# Edits to a minibinder against a sulfurtransferase

The target was a sulfurtransferase from Gammaproteobacteria.

Target sequence: MTEPISEQMSEPKSESMLPALTEEGFLEDASDWNPGVAEALAKRESITLTPAHWELIELLRQYYDTYDSSPAMRALVKFCRLRLGDDKGRSIYLLKLFPGSPAKIASKIAGLPKPANCL

Starting binder: NNMTEKELFDELKPRLSKLVKKSVELMGDEIKGFEISDKDIEELVDDMIKQQFIRVGAPEKKFKKVFKRLKKIGFKELKRQIREFKREHNQ

Computed backbone of the complex, before any changes:
């Protein structure tokens, strides 16, 4: 286990270690986010985070830092294409990583607000 | 342990169908302009099924036959819906 933010992780990453969440499962306070929280949120979505997932999570947090909003699906695809190239800037790539609702689920795991008009 | 192959299949098949339908919706116009290979379809279906196995607590190794059956169904259905999307939006 690496410690990109904090050394306070001592037990299995589980839902009981999560900060306050909204009714839909989003973090109430974005400043509570850390990699351990991200893994617990992913577990709630039945997703195991791989390096490819972390690449998207980091990209989403950079997007939010720039635009003060979580990207909807089309904006996320375009941002991925710009930053990661054509192969990773496709809806099917995002769907493989976050089956169901990529923009919504990836934002949730990244500790960001729910995207507007998300599918 | 407490779930048979039939019970698992019956629970996951409709979930897979919903995921396939939503995936086609989210891909949207990309389907018209970009080639989606059989490998792309297979990989997406594999990831859908893996997520659902994890969600219901079903170990893949114990239920390999169910996994293979769902993969075949999901591949056929996703490919069919992509083809139908192209036909319906080709004008």
């Amino acid at each position: 286990m690496t410690e990109p933010i904090s050394e306070q992780m001592s037990e299995p990453k589980s839902e009981s270690m999560l900060p306050a969440l909204t009714e839909e499962g989003f973090l109430e306070d974005a400043s509570d986010w850390n990699p351990g929280v991200a893994e617990a949120l992913a577990k709630r979505e039945s997703i195991t985070l791989t390096p490819a997932h972390w690449e998207l999570i980091e990209l989403l947090r950079q997007y939010y830092d720039t635009y003060d909003s979580s990207p909807a699906m089309r904006a996320l695809v375009k941002f991925c294409r710009l930053r990661l190239g054509d192969d990773k800037g496709r809806s099917i790539y995002l769907l493989k990583l976050f089956p169901g609702s990529p923009a919504k689920i990836a934002s949730k795991i990244a500790g960001l607000p729910k995207p507007a008009n998300c599918l | 342990n407490n779930m048979t192959e039939k019970e698992l299949f019956d629970e996951l098949k409709p979930r897979l169908s919903k995921l396939v339908k939503k995936s086609v919706e989210l891909m949207g116009d990309e389907i018209k302009g970009f080639e989606i290979s059989d490998k792309d379809i297979e990989e997406l279906v594999d990831d859908m099924i893996k997520q659902q196995f994890i969600r219901v607590g079903a170990p893949e190794k114990k239920f390999k036959k169910v996994f293979k059956r769902l993969k075949k169904i999901g591949f056929k259905e996703l490919k069919r819906q992509i083809r139908e999307f192209k036909r319906e939006h080709n004008q």

All structures and outcomes here were predicted rather than measured, and real binding may differ.

(1) E43L put leucine in place of Glu43 in helix 3 of the starting binder, whose placement was too uncertain to assign contacts. The variant had lower predicted target affinity than the start. It could not be placed reliably either, so no contact explained the result.

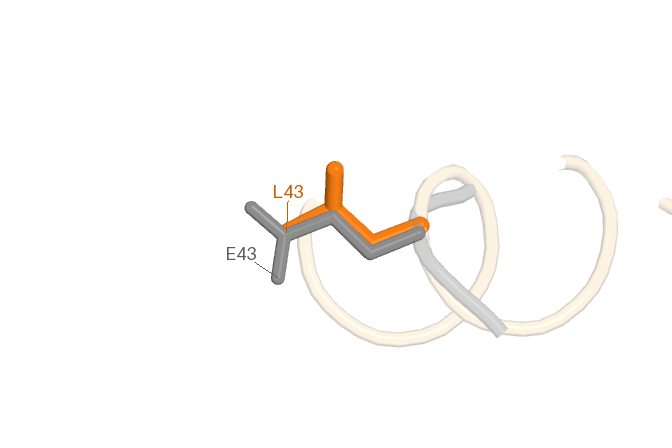
E43L, with the old binder laid onto the new pose and no target residue near enough to draw; close-ups show old side chains gray, new ones orange and target residues blue. The close-ups each come from a single predicted structure, whose polar contacts are dashed; the text follows the consensus of the predictions, so the two can differ.

(2) L26I exchanged Leu26 in binder helix 1, also without assignable contacts, for its isomer. What the edit did was greatly boost predicted binding, and this design became the current lead. The binder now took a defined position, with Ile26 against the target's Met73, Leu95, Pro102 and Leu119. Isoleucine may have fitted this nonpolar patch more comfortably than leucine.

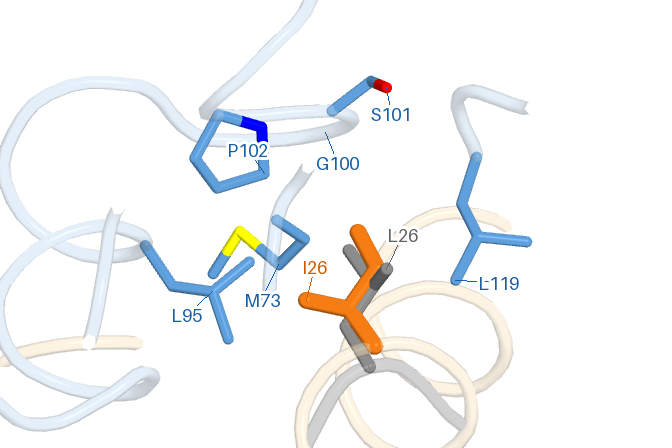
L26I with target Met73, Leu95, Pro102 and Leu119.

(3) D40E lengthened Asp40 in binder helix 3, which formed salt bridges with target Arg90 and Lys96 and touched Ile92. This form was predicted to grip the target about as tightly as the current lead and was not kept. Glu40 retained only the Arg90 bridge, so preserving the charge may have been enough.

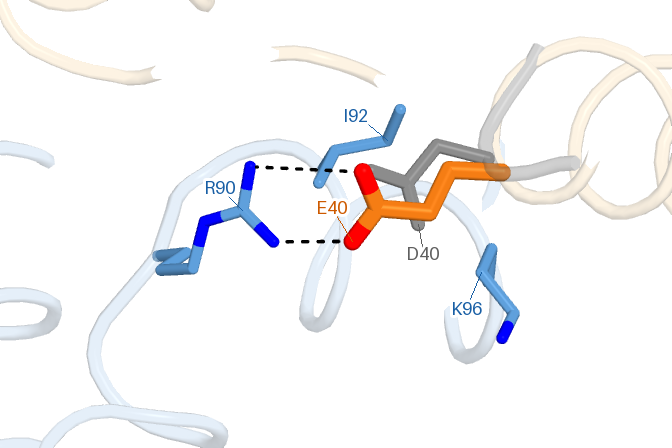
D40E with target Arg90, Ile92 and Lys96.

(4) I54V shortened Ile54 in binder helix 3, which rested on target Ser46. Predicted affinity was lower than for the current lead. Valine still reached Ser46, but elsewhere binder Lys22 lost contact with target Leu119. The smaller side chain probably covered the surface less well.

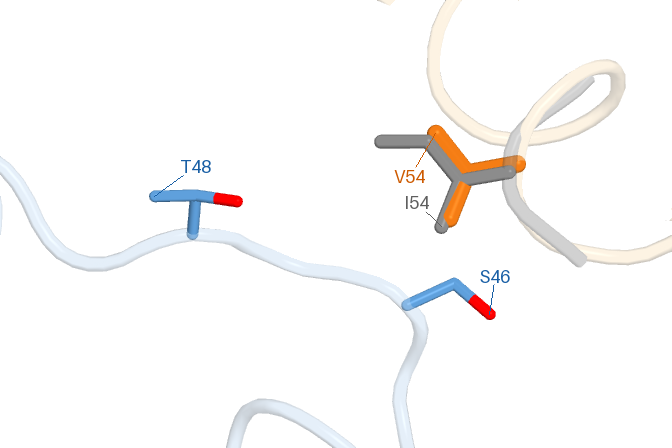
I54V with target Ser46 and Thr48.

(5) E35L replaced Glu35, a binder loop residue with a backbone hydrogen bond to target Arg90. The edit left predicted binding essentially as it was and was set aside. Leucine made the same bond, presumably because a main-chain interaction depends little on the side chain.

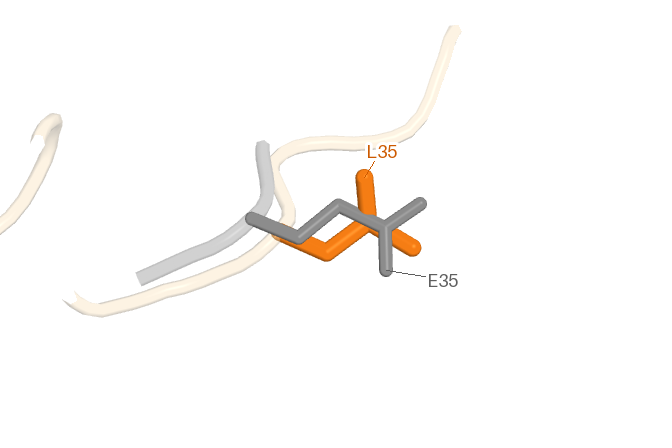
E35L, with no target residue close enough to draw.

(6) R83E reversed the charge of Arg83 in binder helix 4, which had no lasting contact with the target. The R83E form was predicted to grip more tightly and became the current lead. Glu83 made no steady contact either, and binder Lys22 left target Leu119, so the contacts did not explain the gain. A longer-range electrostatic effect was one possibility.

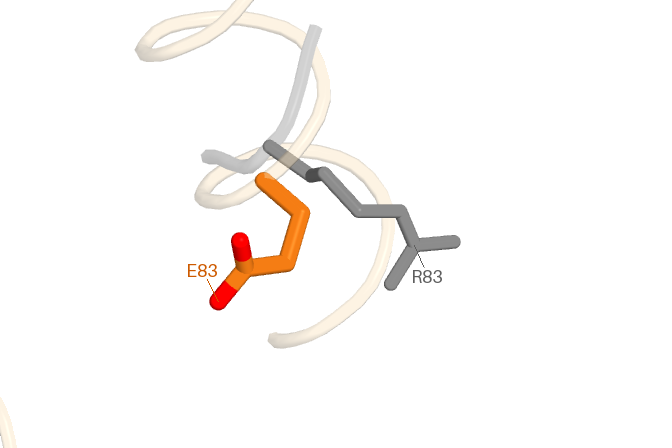
R83E, with no target residue within drawing range.

(7) M27F placed an aromatic ring at Met27 in binder helix 1, which lay against target Ser91, Ile92 and Leu95. The variant's computed affinity was far below that of the current lead. The binder no longer had a reliable placement, suggesting that a rigid ring could not fit where flexible methionine had.

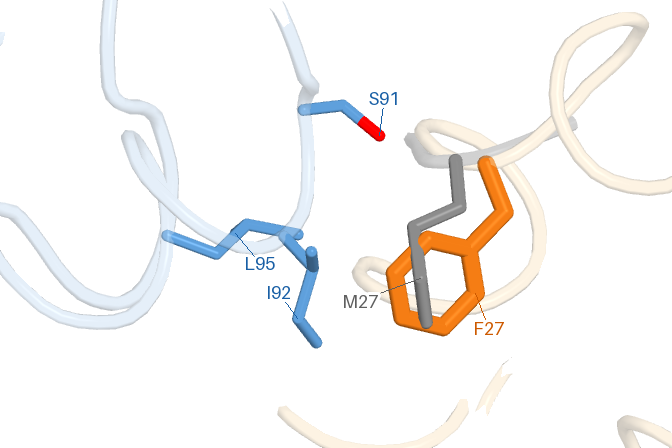
M27F with target Ser91, Ile92 and Leu95.

(8) E30Q neutralized Glu30 in binder helix 2, which formed a salt bridge with target Arg74 and lay against Ser91, hydrogen bonding to its backbone and side chain. The effect was to reduce predicted binding sharply. Glutamine kept both hydrogen bonds but lost the salt bridge and the packing. Since the two side chains are similar in size, the missing charge was the likely cause.

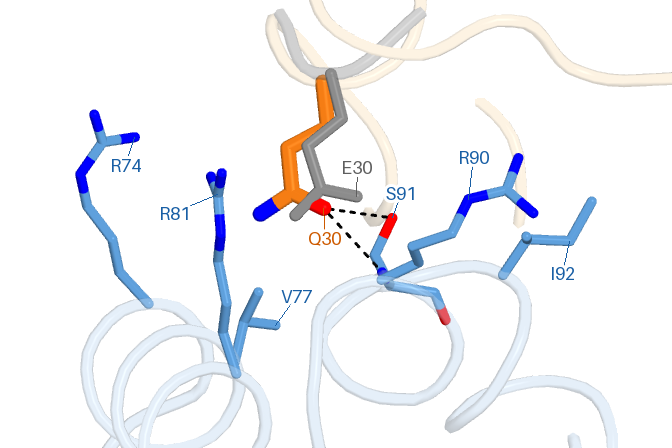
E30Q with target residues including Arg74, Arg90 and Ser91.

(9) D47Y substituted tyrosine for Asp47 in binder helix 3, which touched target Lys96. This form was predicted to hold the target far less tightly than the current lead. No dependable bound arrangement emerged, perhaps because the ring was too bulky for the space beside Lys96.

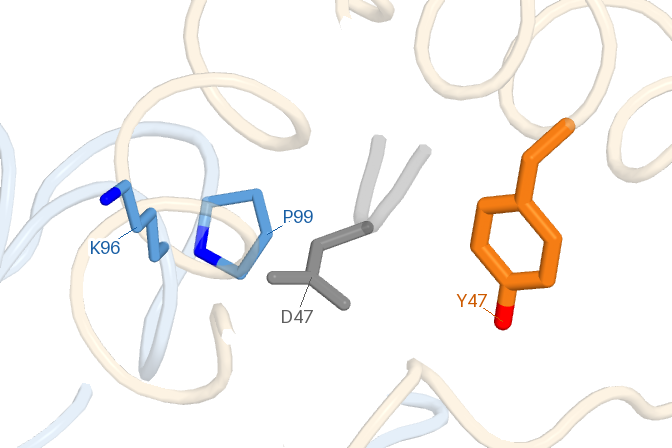
D47Y laid onto the earlier design's pose, with target Lys96 and Pro99.

(10) Q51M removed the amide of Gln51 in binder helix 3, which hydrogen bonded to the backbone of target Glu45 and touched Ser46 and Pro99. The variant had far lower predicted affinity than the current lead. Methionine kept only the Pro99 contact. In this design, losing both the hydrogen bond and the Ser46 contact probably loosened that end of the interface.

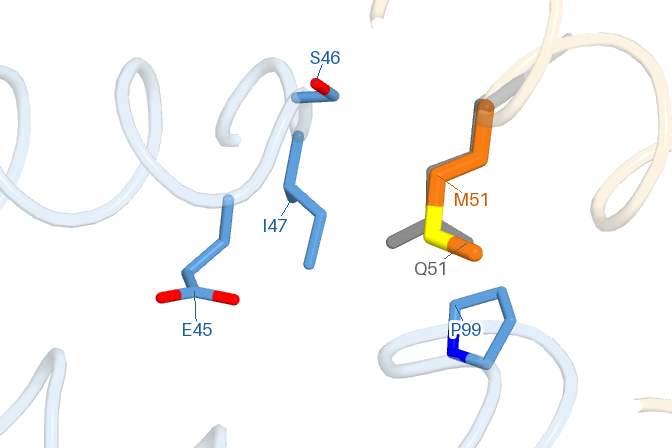
Q51M with target Glu45, Ser46, Ile47 and Pro99.

(11) I54Q put a polar side chain at binder Ile54, which sat against target Ser46. What the edit did was reduce modelled binding. Glutamine kept that contact and added a hydrogen bond to target Thr48, which may not have repaid the cost of taking the amide out of water.

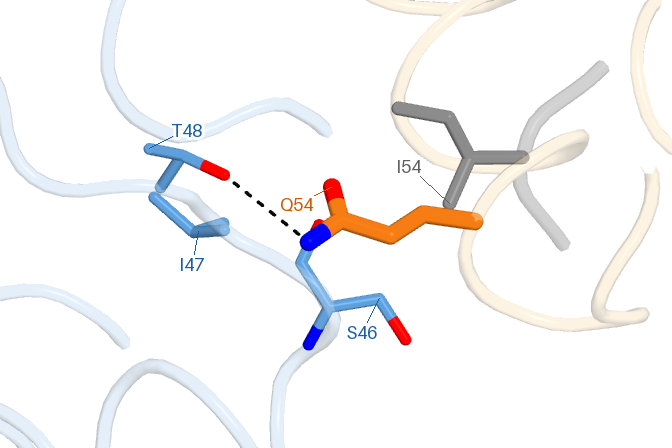
I54Q with target Ser46, Ile47 and Thr48.

(12) D47A trimmed binder Asp47, next to target Lys96, to a methyl side chain. The D47A form was predicted to grip far more tightly and became the current lead. Alanine still touched Lys96, and binder Lys22 regained target Leu119. Aspartate had made no salt bridge here, so a small, helix-favoring residue probably supplied the packing without burying a charge.

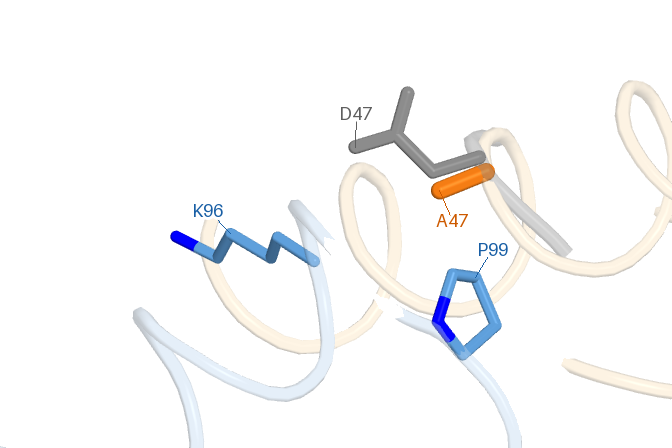
D47A with target Lys96 and Pro99.

(13) I54M swapped binder Ile54, still on target Ser46, for an unbranched nonpolar residue. Predicted affinity was similar to that of the current lead, which kept isoleucine. Methionine made the same contact, suggesting that moderate size and nonpolar character mattered more than branching.

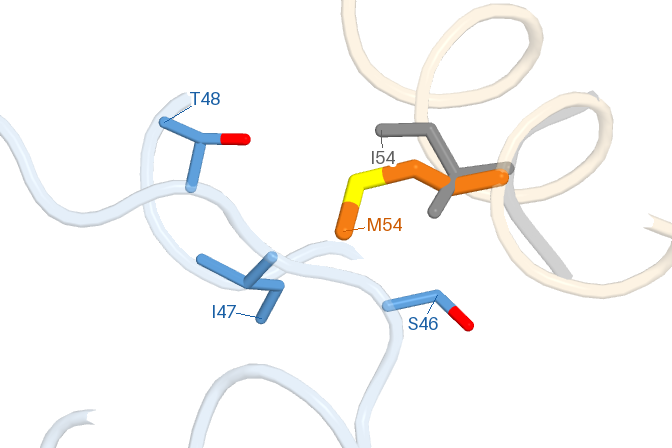
I54M with target Ser46, Ile47 and Thr48.

(14) I26K introduced a charge at binder Ile26, which now touched target Met73, Leu95 and Leu119. The edit left predicted binding about where it was and was not adopted. Lys26 lay against target Leu95 and Ser101; binder Glu30 gained contact with target Arg90, while binder Lys22 lost target Ser101 and Leu119. Lysine's hydrocarbon stem may have partly stood in for isoleucine.

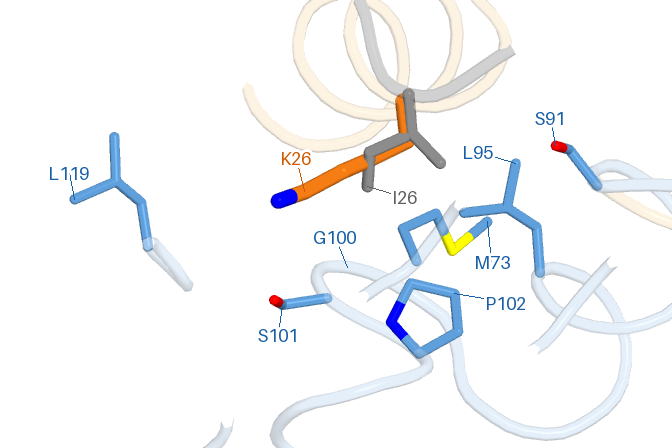
I26K with target Met73, Leu95, Ser101 and Leu119.

(15) G28Q added a side chain at Gly28, a binder loop residue with no persistent target contact. This form was expected to grip about as tightly as the current lead and was not retained. Gln28 made no steady contact itself. Binder Asp29 gained a salt bridge to target Arg74, and binder Glu30 gained a bridge and packing with target Arg90. These gains may have been offset as Glu30 lost its packing on target Ser91 and binder Glu35 its backbone bond to Arg90.

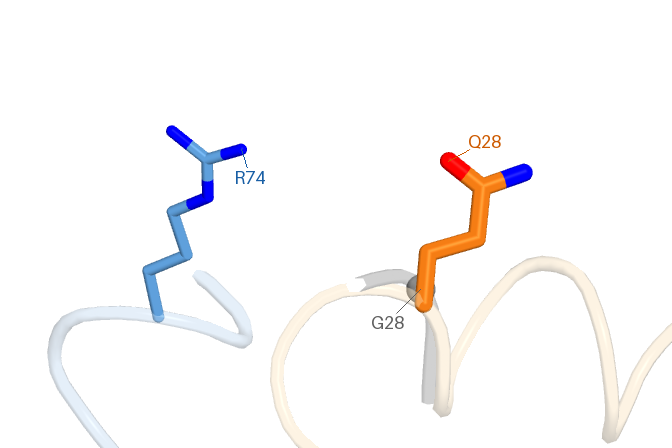
G28Q with target Arg74.

(16) I54F enlarged binder Ile54, the neighbor of target Ser46, to an aromatic residue. The variant's predicted affinity was far lower than the current lead's. Its position on the target became uncertain, probably because the ring exceeded the available room.

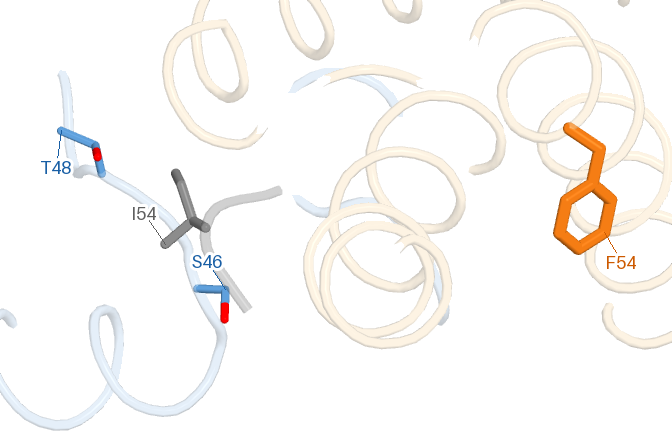
I54F laid onto the earlier design's pose, with target Ser46 and Thr48.

(17) Q51M was repeated in the binder now carrying Ala47, where Gln51 still bonded to the backbone of target Glu45 and touched Ser46 and Pro99. This time the edit left predicted binding much as it was, and glutamine stayed. Methionine lost the hydrogen bond but held both Ser46 and Pro99. Only D47A distinguished this trial from trial 10, so alanine may have seated the helix well enough to make the bond dispensable.

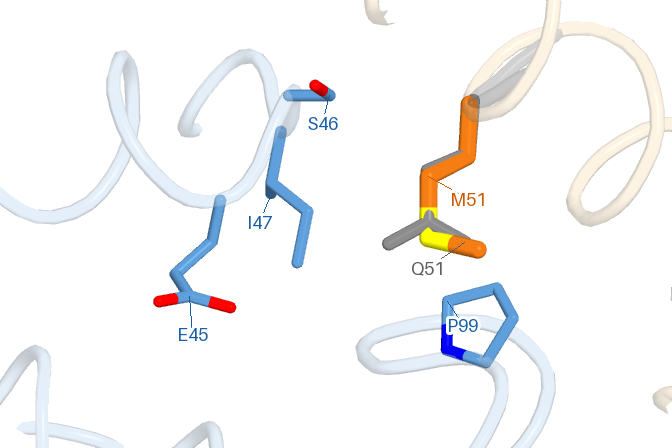
Q51M with target Glu45, Ser46, Ile47 and Pro99 drawn nearby.

(18) I26T placed a smaller, more polar residue at binder Ile26, which touched target Met73, Leu95 and Leu119. The I26T form was predicted to grip about as tightly, and the current lead stood. Threonine met target Met73, Leu95 and Pro102, and binder Glu30 gained contact with target Arg90. As with lysine, keeping some packing on Leu95 appeared sufficient at this stage.

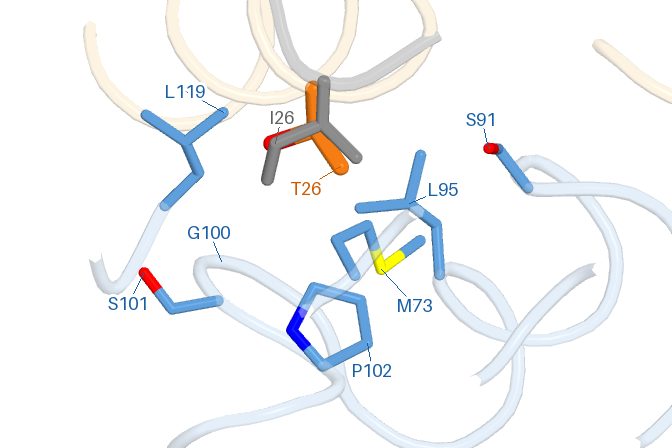
I26T with target Met73, Leu95, Pro102 and Leu119.

The best design came from trial 12 and carried L26I, R83E and D47A. Its interface was modelled with confidence, and its predicted binding was far better than that of the start.

Final binder: NNMTEKELFDELKPRLSKLVKKSVEIMGDEIKGFEISDKDIEELVDAMIKQQFIRVGAPEKKFKKVFKRLKKIGFKELKRQIEEFKREHNQ

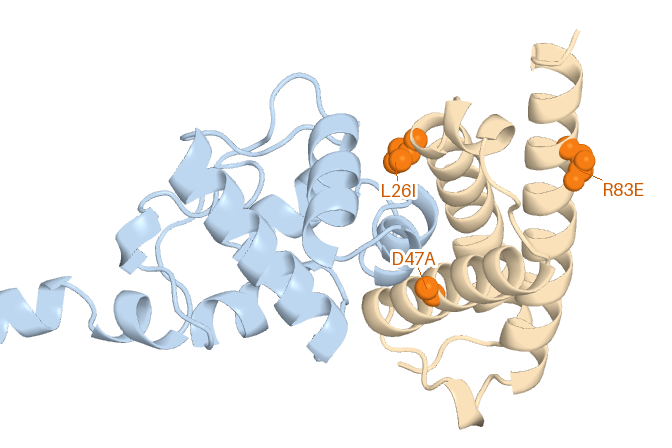
The final complex, with the target pale blue, the binder pale orange and side chains that differ from the start as orange spheres.

The predictions favored a binder that covered the target's Met73, Ile92, Leu95 and Leu119 with the nonpolar side chains of Ile26, Met27 and Leu44, supported by binder Lys22 and Ser23. Around this patch they favored acidic residues: binder Glu30 at target Ser91 and near its neighboring arginines, and binder Asp40 and Glu43 paired with target Lys96, with Asp40 also reaching Arg90.

Along binder helix 3, the preference was for a small, uncharged residue at 47 and a medium-sized nonpolar one at 54. Glutamine was the safer choice at 51, where methionine matched it only alongside Ala47. At binder position 26, isoleucine far outperformed leucine, although the improved design also accepted lysine or threonine. Glutamate was preferred to arginine at 83 without any steady contact. The edits to avoid, by these predictions, were aromatic rings at 27, 47 or 54, loss of the charge at 30, leucine at 43, and valine or glutamine at 54.